Engineer: A lone phenylalanine sits among the methionines, cysteines and charged residues of this site on glyoxalase domain-containing protein 5.

The target sequence is: TLCHLHSRLPARMWSWTLEKQSWRDNSRTPSLCLIHRLDHIVMTVKRLKDTTMFYSKILGMEVMTSEGDQKALCFGDQKFNLHEMGKEYEPKATHLVPGSLDICLITKMHWEEMVQCLKACDIIEEGPVPRTGAKEPIMSIYLRDPDGNLIEGSNYISS

The starting design, a two-helix minibinder, is: QKEMTEAEYEAKMFKKLMKKFLKIAKEIIKETDNPEWIKQLKRYAKKAKKRYKELKKKAKKEQ

Co-folded model of the target and the binder:
Amino acid sequence: TLCHLHSRLPARMWSWTLEKQSWRDNSRTPSLCLIHRLDHIVMTVKRLKDTTMFYSKILGMEVMTSEGDQKALCFGDQKFNLHEMGKEYEPKATHLVPGSLDICLITKMHWEEMVQCLKACDIIEEGPVPRTGAKEPIMSIYLRDPDGNLIEGSNYISS
Amino acid sequence: QKEMTEAEYEAKMFKKLMKKFLKIAKEIIKETDNPEWIKQLKRYAKKAKKRYKELKKKAKKEQ
Repeated sequence: TLCHLHSRLPARMWSWTLEKQSWRDNSRTPSLCLIHRLDHIVMTVKRLKDTTMFYSKILGMEVMTSEGDQKALCFGDQKFNLHEMGKEYEPKATHLVPGSLDICLITKMHWEEMVQCLKACDIIEEGPVPRTGAKEPIMSIYLRDPDGNLIEGSNYISS
Repeated sequence: QKEMTEAEYEAKMFKKLMKKFLKIAKEIIKETDNPEWIKQLKRYAKKAKKRYKELKKKAKKEQ
């Protein structure tokens, strides 16, 4: 469904080119540039080994090591680059504090039994609760990683 | 046999997930130097085992 033409003002005549560019959404907000997507975030961690064990063994992320022994946690088309506190690379964030992140991660697995198990283990700090989500409504639980980062683990409600 | 009650299925599913978690927790405890994480994982394991015992009792009662 490409288009419903505006039936209004003369400025709407130039707007017909916006339907040709609808996937770029040039009609919404003029800007200096357009950001497409989030590629990665850097996490400052207390101990690389603990973080990689938690995220790989519990959350199923893949641990990648690149040149210079840099560690990353890969999932889907995204990653977390890991910097151990005190060994950060430049350029870096102004306030490098382990445990300061609040992250929402989507899982597509069937999770009802898993959530019951985690709740019974007293691992879940809060939830399940509904949340808005960036794409569509989500059902979320909250737990902590070894550094105290808040992890919101979520499933799409409609799926 | 193959025809489980709802309570029997719940206990069986929980056992499967609990065993997987306990194995992972044991591996982490062996490898980490983080005493608070070790304490936390041991607490989680204890609670999981307690919940499993409760689910087994429920399944036996409901037959």

What does I28V/D33Y do? Binder I28, in helix 1, rests on target M53 and K57, while loop residue D33 grazes target R47.

Analyst: Every structure and binding effect here is computed rather than measured. This mutant ranks far lower than the parent, meaning the best design so far. V28 reaches only M53, and Y33 still just grazes R47. Shorter valine may cover the target helix poorly, though paired replacements prevent assigning blame.

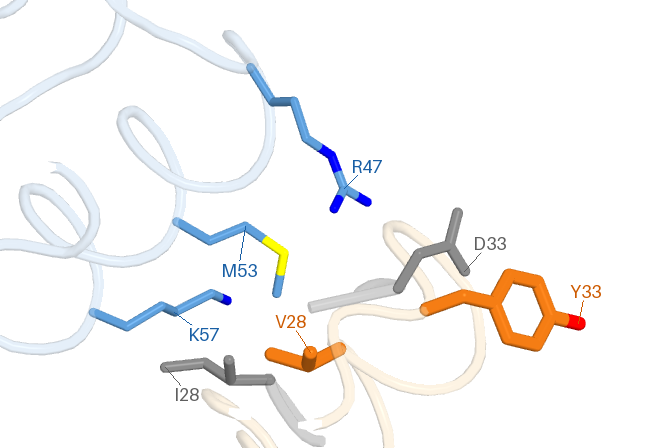
I28V/D33Y near target R47, M53 and K57, with old side chains gray, new ones orange and target residues blue. Here and below, any dashes link polar atoms that lie close in one sampled model; the text counts only contacts that most of the models share.

Engineer: And F14H/L17Q in helix 1? F14 touches target C117 and A120; L17 touches target E113, M114 and C117.

Analyst: It is predicted to diminish binding. H14 keeps only A120, and Q17 only C117. Polar side chains probably suit this largely nonpolar patch less well.

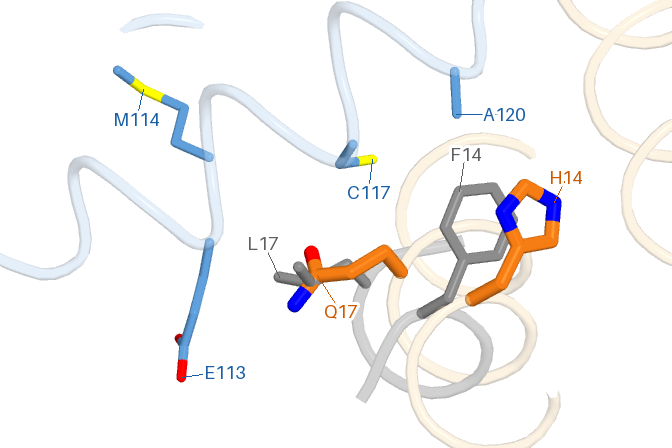
F14H/L17Q beside target E113, M114, C117 and A120.

Engineer: What about F14M/Y44L? Besides that same F14, it changes Y44 in helix 2, which lies against target D122 and I123.

Analyst: That ranks far lower. M14 loses target C117 and L44 loses I123, suggesting that hydrophobicity without the right reach is insufficient.

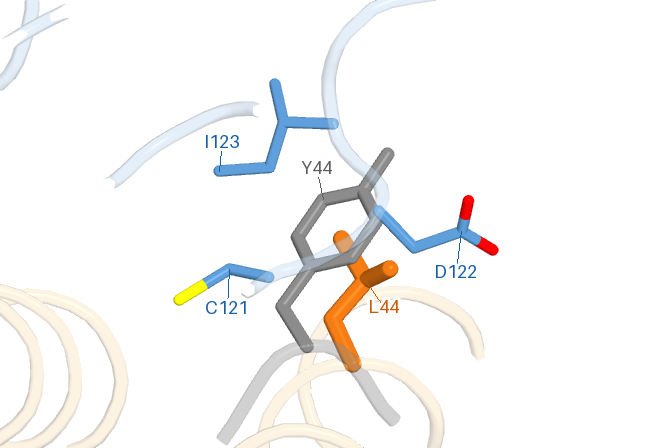
Y44L with target C121, D122 and I123.

Engineer: F14W/R51K enlarges the ring and replaces helix 2's R51. Both original residues touch target A120.

Analyst: The mutant ranks lower. W14 adds target Q116 and K51 retains A120, so the contacts don't explain the drop.

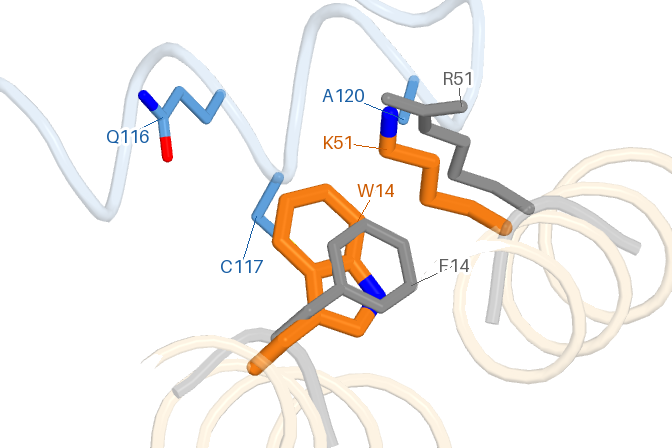
F14W/R51K near target Q116, C117 and A120.

Engineer: How does L17F/Y44R fare, changing the leucine on target E113, M114 and C117 and the tyrosine on target D122 and I123?

Analyst: It is predicted to boost binding and becomes the parent. F17 spans target M109, E113, Q116 and C117, while R44 lies against D122 and hydrogen-bonds to its backbone. The broader ring, the new bond or both could be responsible.

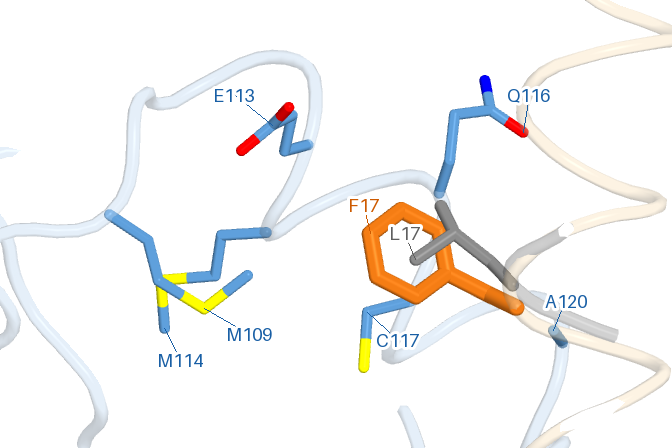
L17F among target M109, E113, M114, Q116, C117 and A120.

Engineer: And E27S/A48L? E27 in helix 1 forms a salt bridge with target K57; A48 in helix 2 brushes target A120.

Analyst: It ranks far below the parent. S27 hydrogen-bonds to K57 and L48 presses on A120, but binder E10 and M13 lose contacts. Losing the charge pair may hurt, or leucine's bulk may disturb the fit.

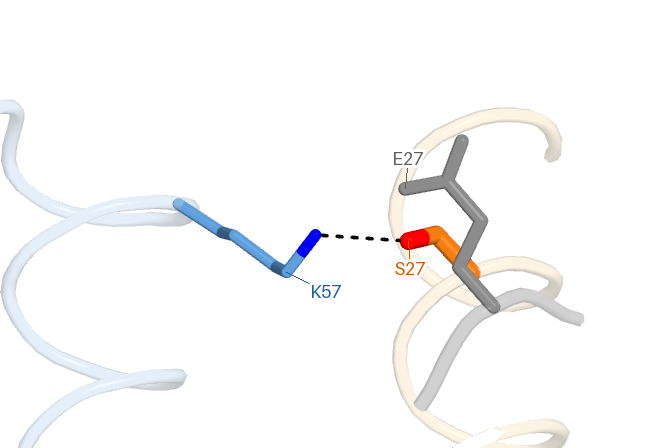
E27S opposite target K57.

Engineer: What of E10D/E31R in helix 1? E10 hydrogen-bonds to target Q116. E31 touches target M53 and holds K49 through a salt bridge and a backbone hydrogen bond.

Analyst: The pair is predicted to diminish binding sharply. D10 hardly reaches Q116. R31 loses the salt bridge and brings positive charge near target K57. Shortened reach and repulsion are both plausible causes.

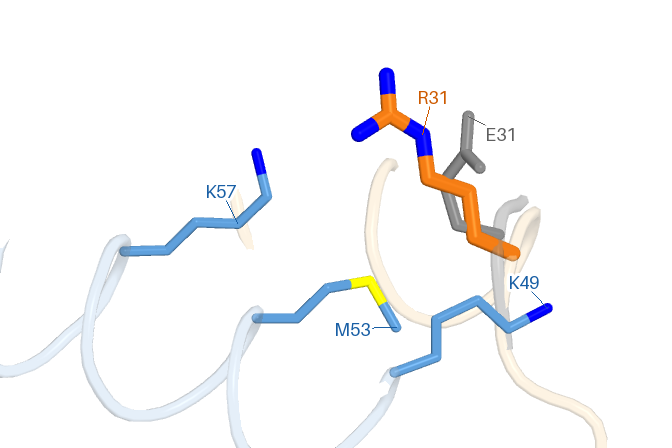
E31R near target K49, M53 and K57.

Engineer: M18R/K19L is also in helix 1. M18 skims target A120, and K19 has no lasting contact.

Analyst: The ranking is essentially unchanged, and the parent stays. R18 still skims A120 and L19 finds no partner, so both positions seem peripheral.

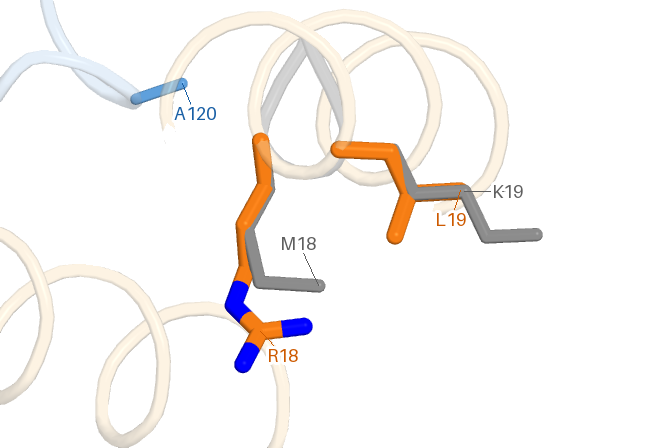
M18R/K19L with target A120.

Engineer: What happens with M13R/F17H? M13 in helix 1 lies on target E113 and Q116, which F17 also covers, along with M109 and C117.

Analyst: It ranks lower. R13 keeps only Q116; H17 hydrogen-bonds to E113 but loses M109. This stretch of target seems to prefer nonpolar packing despite its acidic residues.

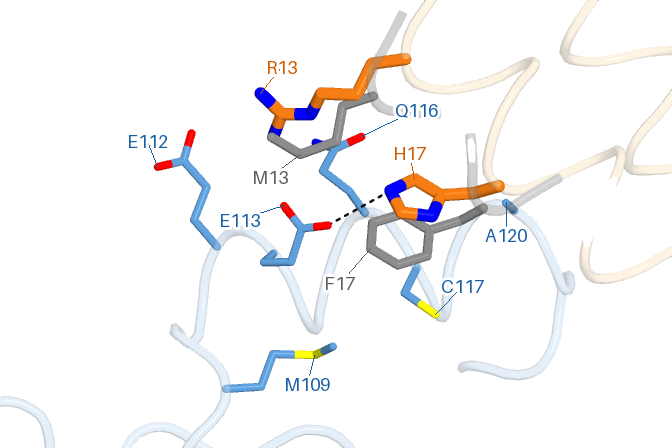
M13R/F17H beside target M109, E112, E113, Q116, C117 and A120.

Engineer: And N34S/A48G? Loop residue N34 touches target R47 and hydrogen-bonds to D50, while A48 just reaches target A120.

Analyst: These replacements are predicted to diminish binding. S34 merely brushes D50, and G48 has no stable contact. Serine may be too short for the bond, and glycine may loosen helix 2.

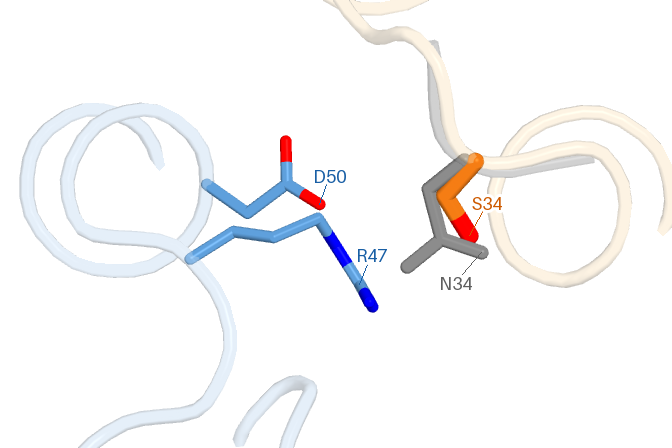
N34S near target R47 and D50.

Engineer: M13K/T32Y changes the methionine on target E113 and Q116, plus a loop threonine hydrogen-bonded to target D50.

Analyst: That mutant ranks far lower. K13 keeps only E113. Y32 lies across target K49, D50 and M53, bonding to the backbone of the first two, and the binder shifts. Accommodating the ring may cost contacts elsewhere, though lysine could contribute.

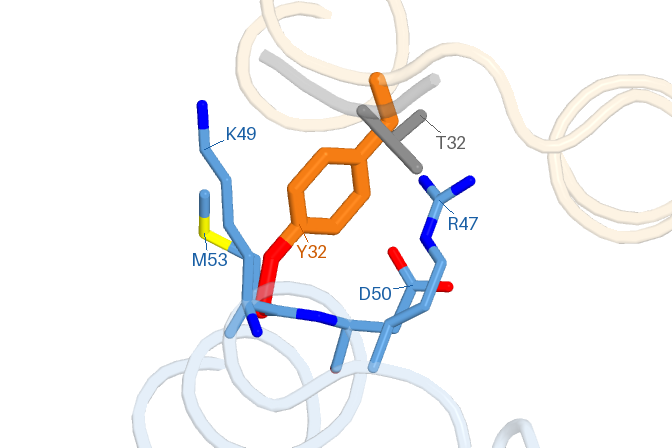
T32Y among target R47, K49, D50 and M53.

Engineer: How about M13L/A48S, changing that same methionine and the alanine that brushes target A120?

Analyst: It ranks higher, and both replacements carry forward. L13 adds target E112 to E113 and Q116, binder Y9 also meets E112, and S48 hydrogen-bonds to A120's backbone. Wider packing and a small hydrogen-bond donor could each help, even though binder K47 loses its salt bridge to target D122.

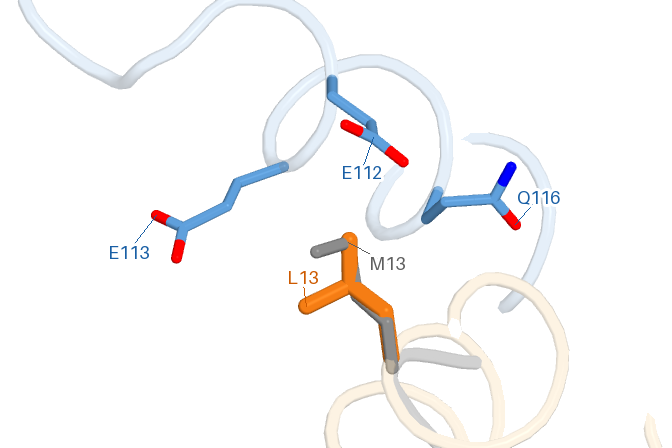
M13L against target E112, E113 and Q116.

Engineer: What does F21V/N34R do? F21 in helix 1 now rests on target C121, and N34 still meets target R47 and D50.

Analyst: It is predicted to diminish binding greatly. V21 touches target A120 and C121, and R34 forms a salt bridge with D50, so local contacts offer little explanation. Elsewhere, binder Y9 loses target E112, which may reflect a poorer overall fit.

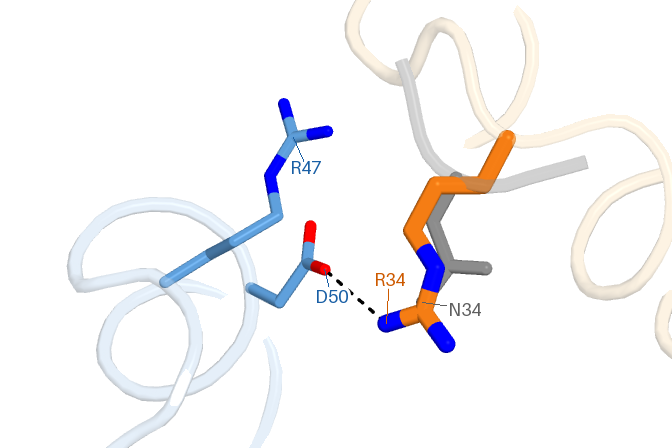
N34R beside target R47 and D50.

Engineer: And E27H/T32Y, replacing the partners of target K57 and D50, respectively?

Analyst: This ranks lower than the parent. H27 makes no lasting contact, and Y32 rests on target K49 and M53 without bonding to D50. Either lost polar interaction could matter.

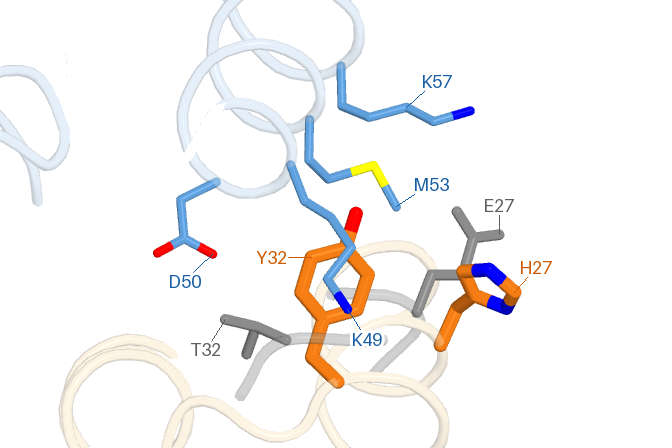
E27H/T32Y near target K49, D50, M53 and K57.

Engineer: N34K/R44H changes the asparagine bonded to target D50 and the arginine bonded to target D122's backbone.

Analyst: It ranks much lower. K34 leaves target R47 and D50 for a hydrogen bond to P146's backbone. H44 keeps the backbone bond and adds one to D122's side chain, so I suspect position 34, though it isn't isolated.

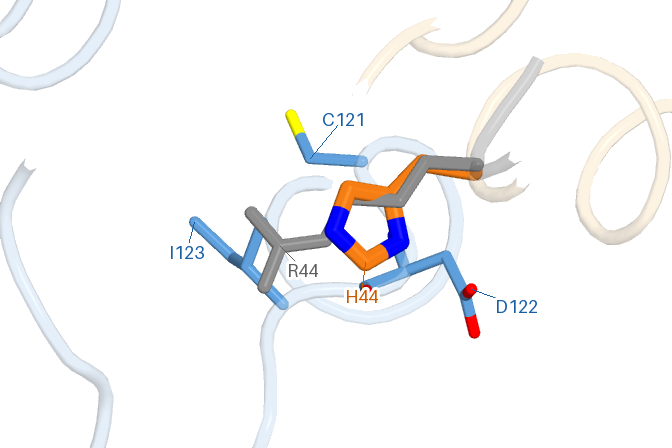
R44H with target C121, D122 and I123.

Engineer: What about E31L/K47E? E31 engages target K49 and M53, and binder K47, in helix 2, leans on target D122.

Analyst: Predicted binding is about the same, so the parent remains. L31 keeps M53 and the backbone bond to K49, and E47 still touches D122. The K49 salt bridge appears dispensable.

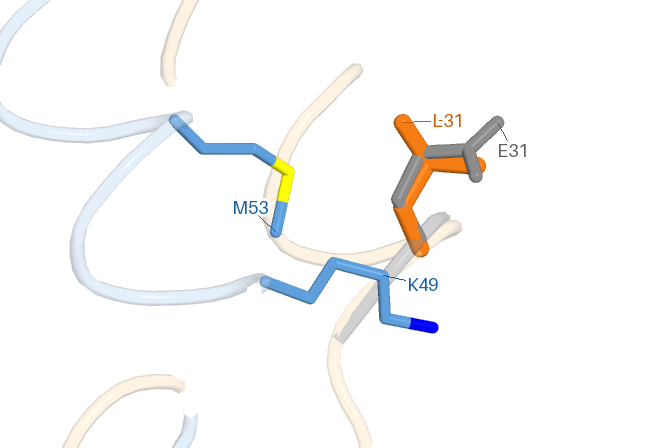
E31L beside target K49 and M53.

Engineer: And E31D/R51A? It shortens that same glutamate and removes an arginine now close to the like charge of target K119.

Analyst: It ranks about level and isn't adopted. D31 keeps M53 and the backbone bond without the salt bridge, while A51 has no persistent contact. Either neither change matters much, or they offset each other.

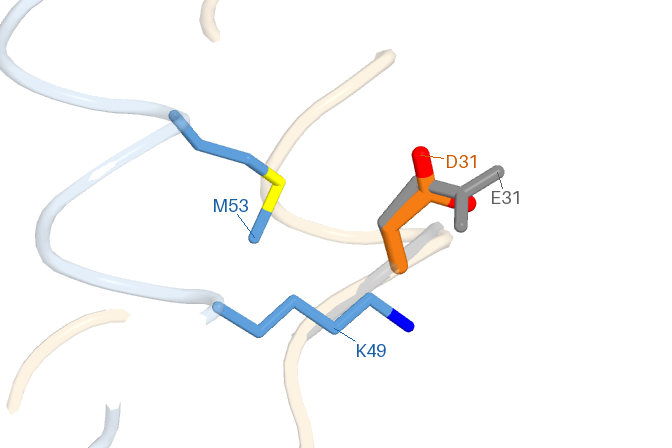
E31D near target K49 and M53.

Engineer: Which design comes out best overall?

Analyst: The one carrying M13L/L17F/Y44R/A48S. It ranks far higher than the start, and its interface is predicted with confidence.

Its sequence is: QKEMTEAEYEAKLFKKFMKKFLKIAKEIIKETDNPEWIKQLKRRAKKSKKRYKELKKKAKKEQ

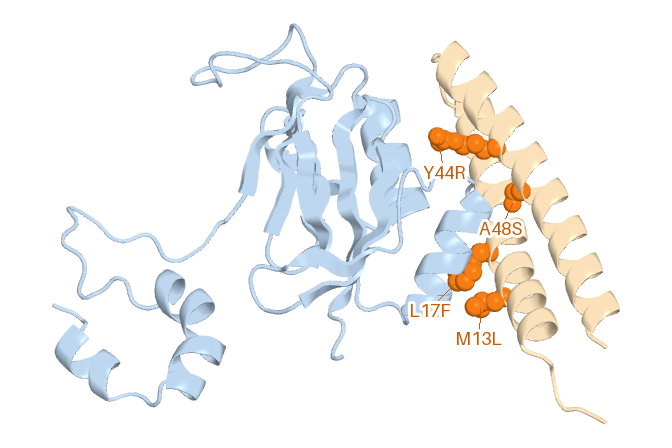
The final complex, with the target pale blue, the binder pale orange and side chains that differ from the start as orange spheres.

Engineer: So what does this target want from a binder?

Analyst: With the caveat that replacements come in pairs, the predictions favor a nonpolar face against target residues 109 to 121: leucine at binder position 13 and phenylalanines at 14, 17 and 21. On helix 2, they favor hydrogen bonds to the target backbone, from long R44 to D122 and small S48 to A120.

Across the site, they favor keeping the binder's acidic E27 by target K57, I28 on target M53 and K57, and compact, polar T32 and N34 bonded to target D50. Binder W37 covers target D50, M53, F54 and P146, though no mutant tests it. Binder positions 18, 19 and 47 look tolerant, 51 accepts alanine, and 31 accepts leucine or aspartate.

They disfavor designs with polar or charged residues on the nonpolar face, shorter side chains at 10 or 28, arginine at 31, tyrosine at 32, long basic residues at 34, or leucine or glycine at 48.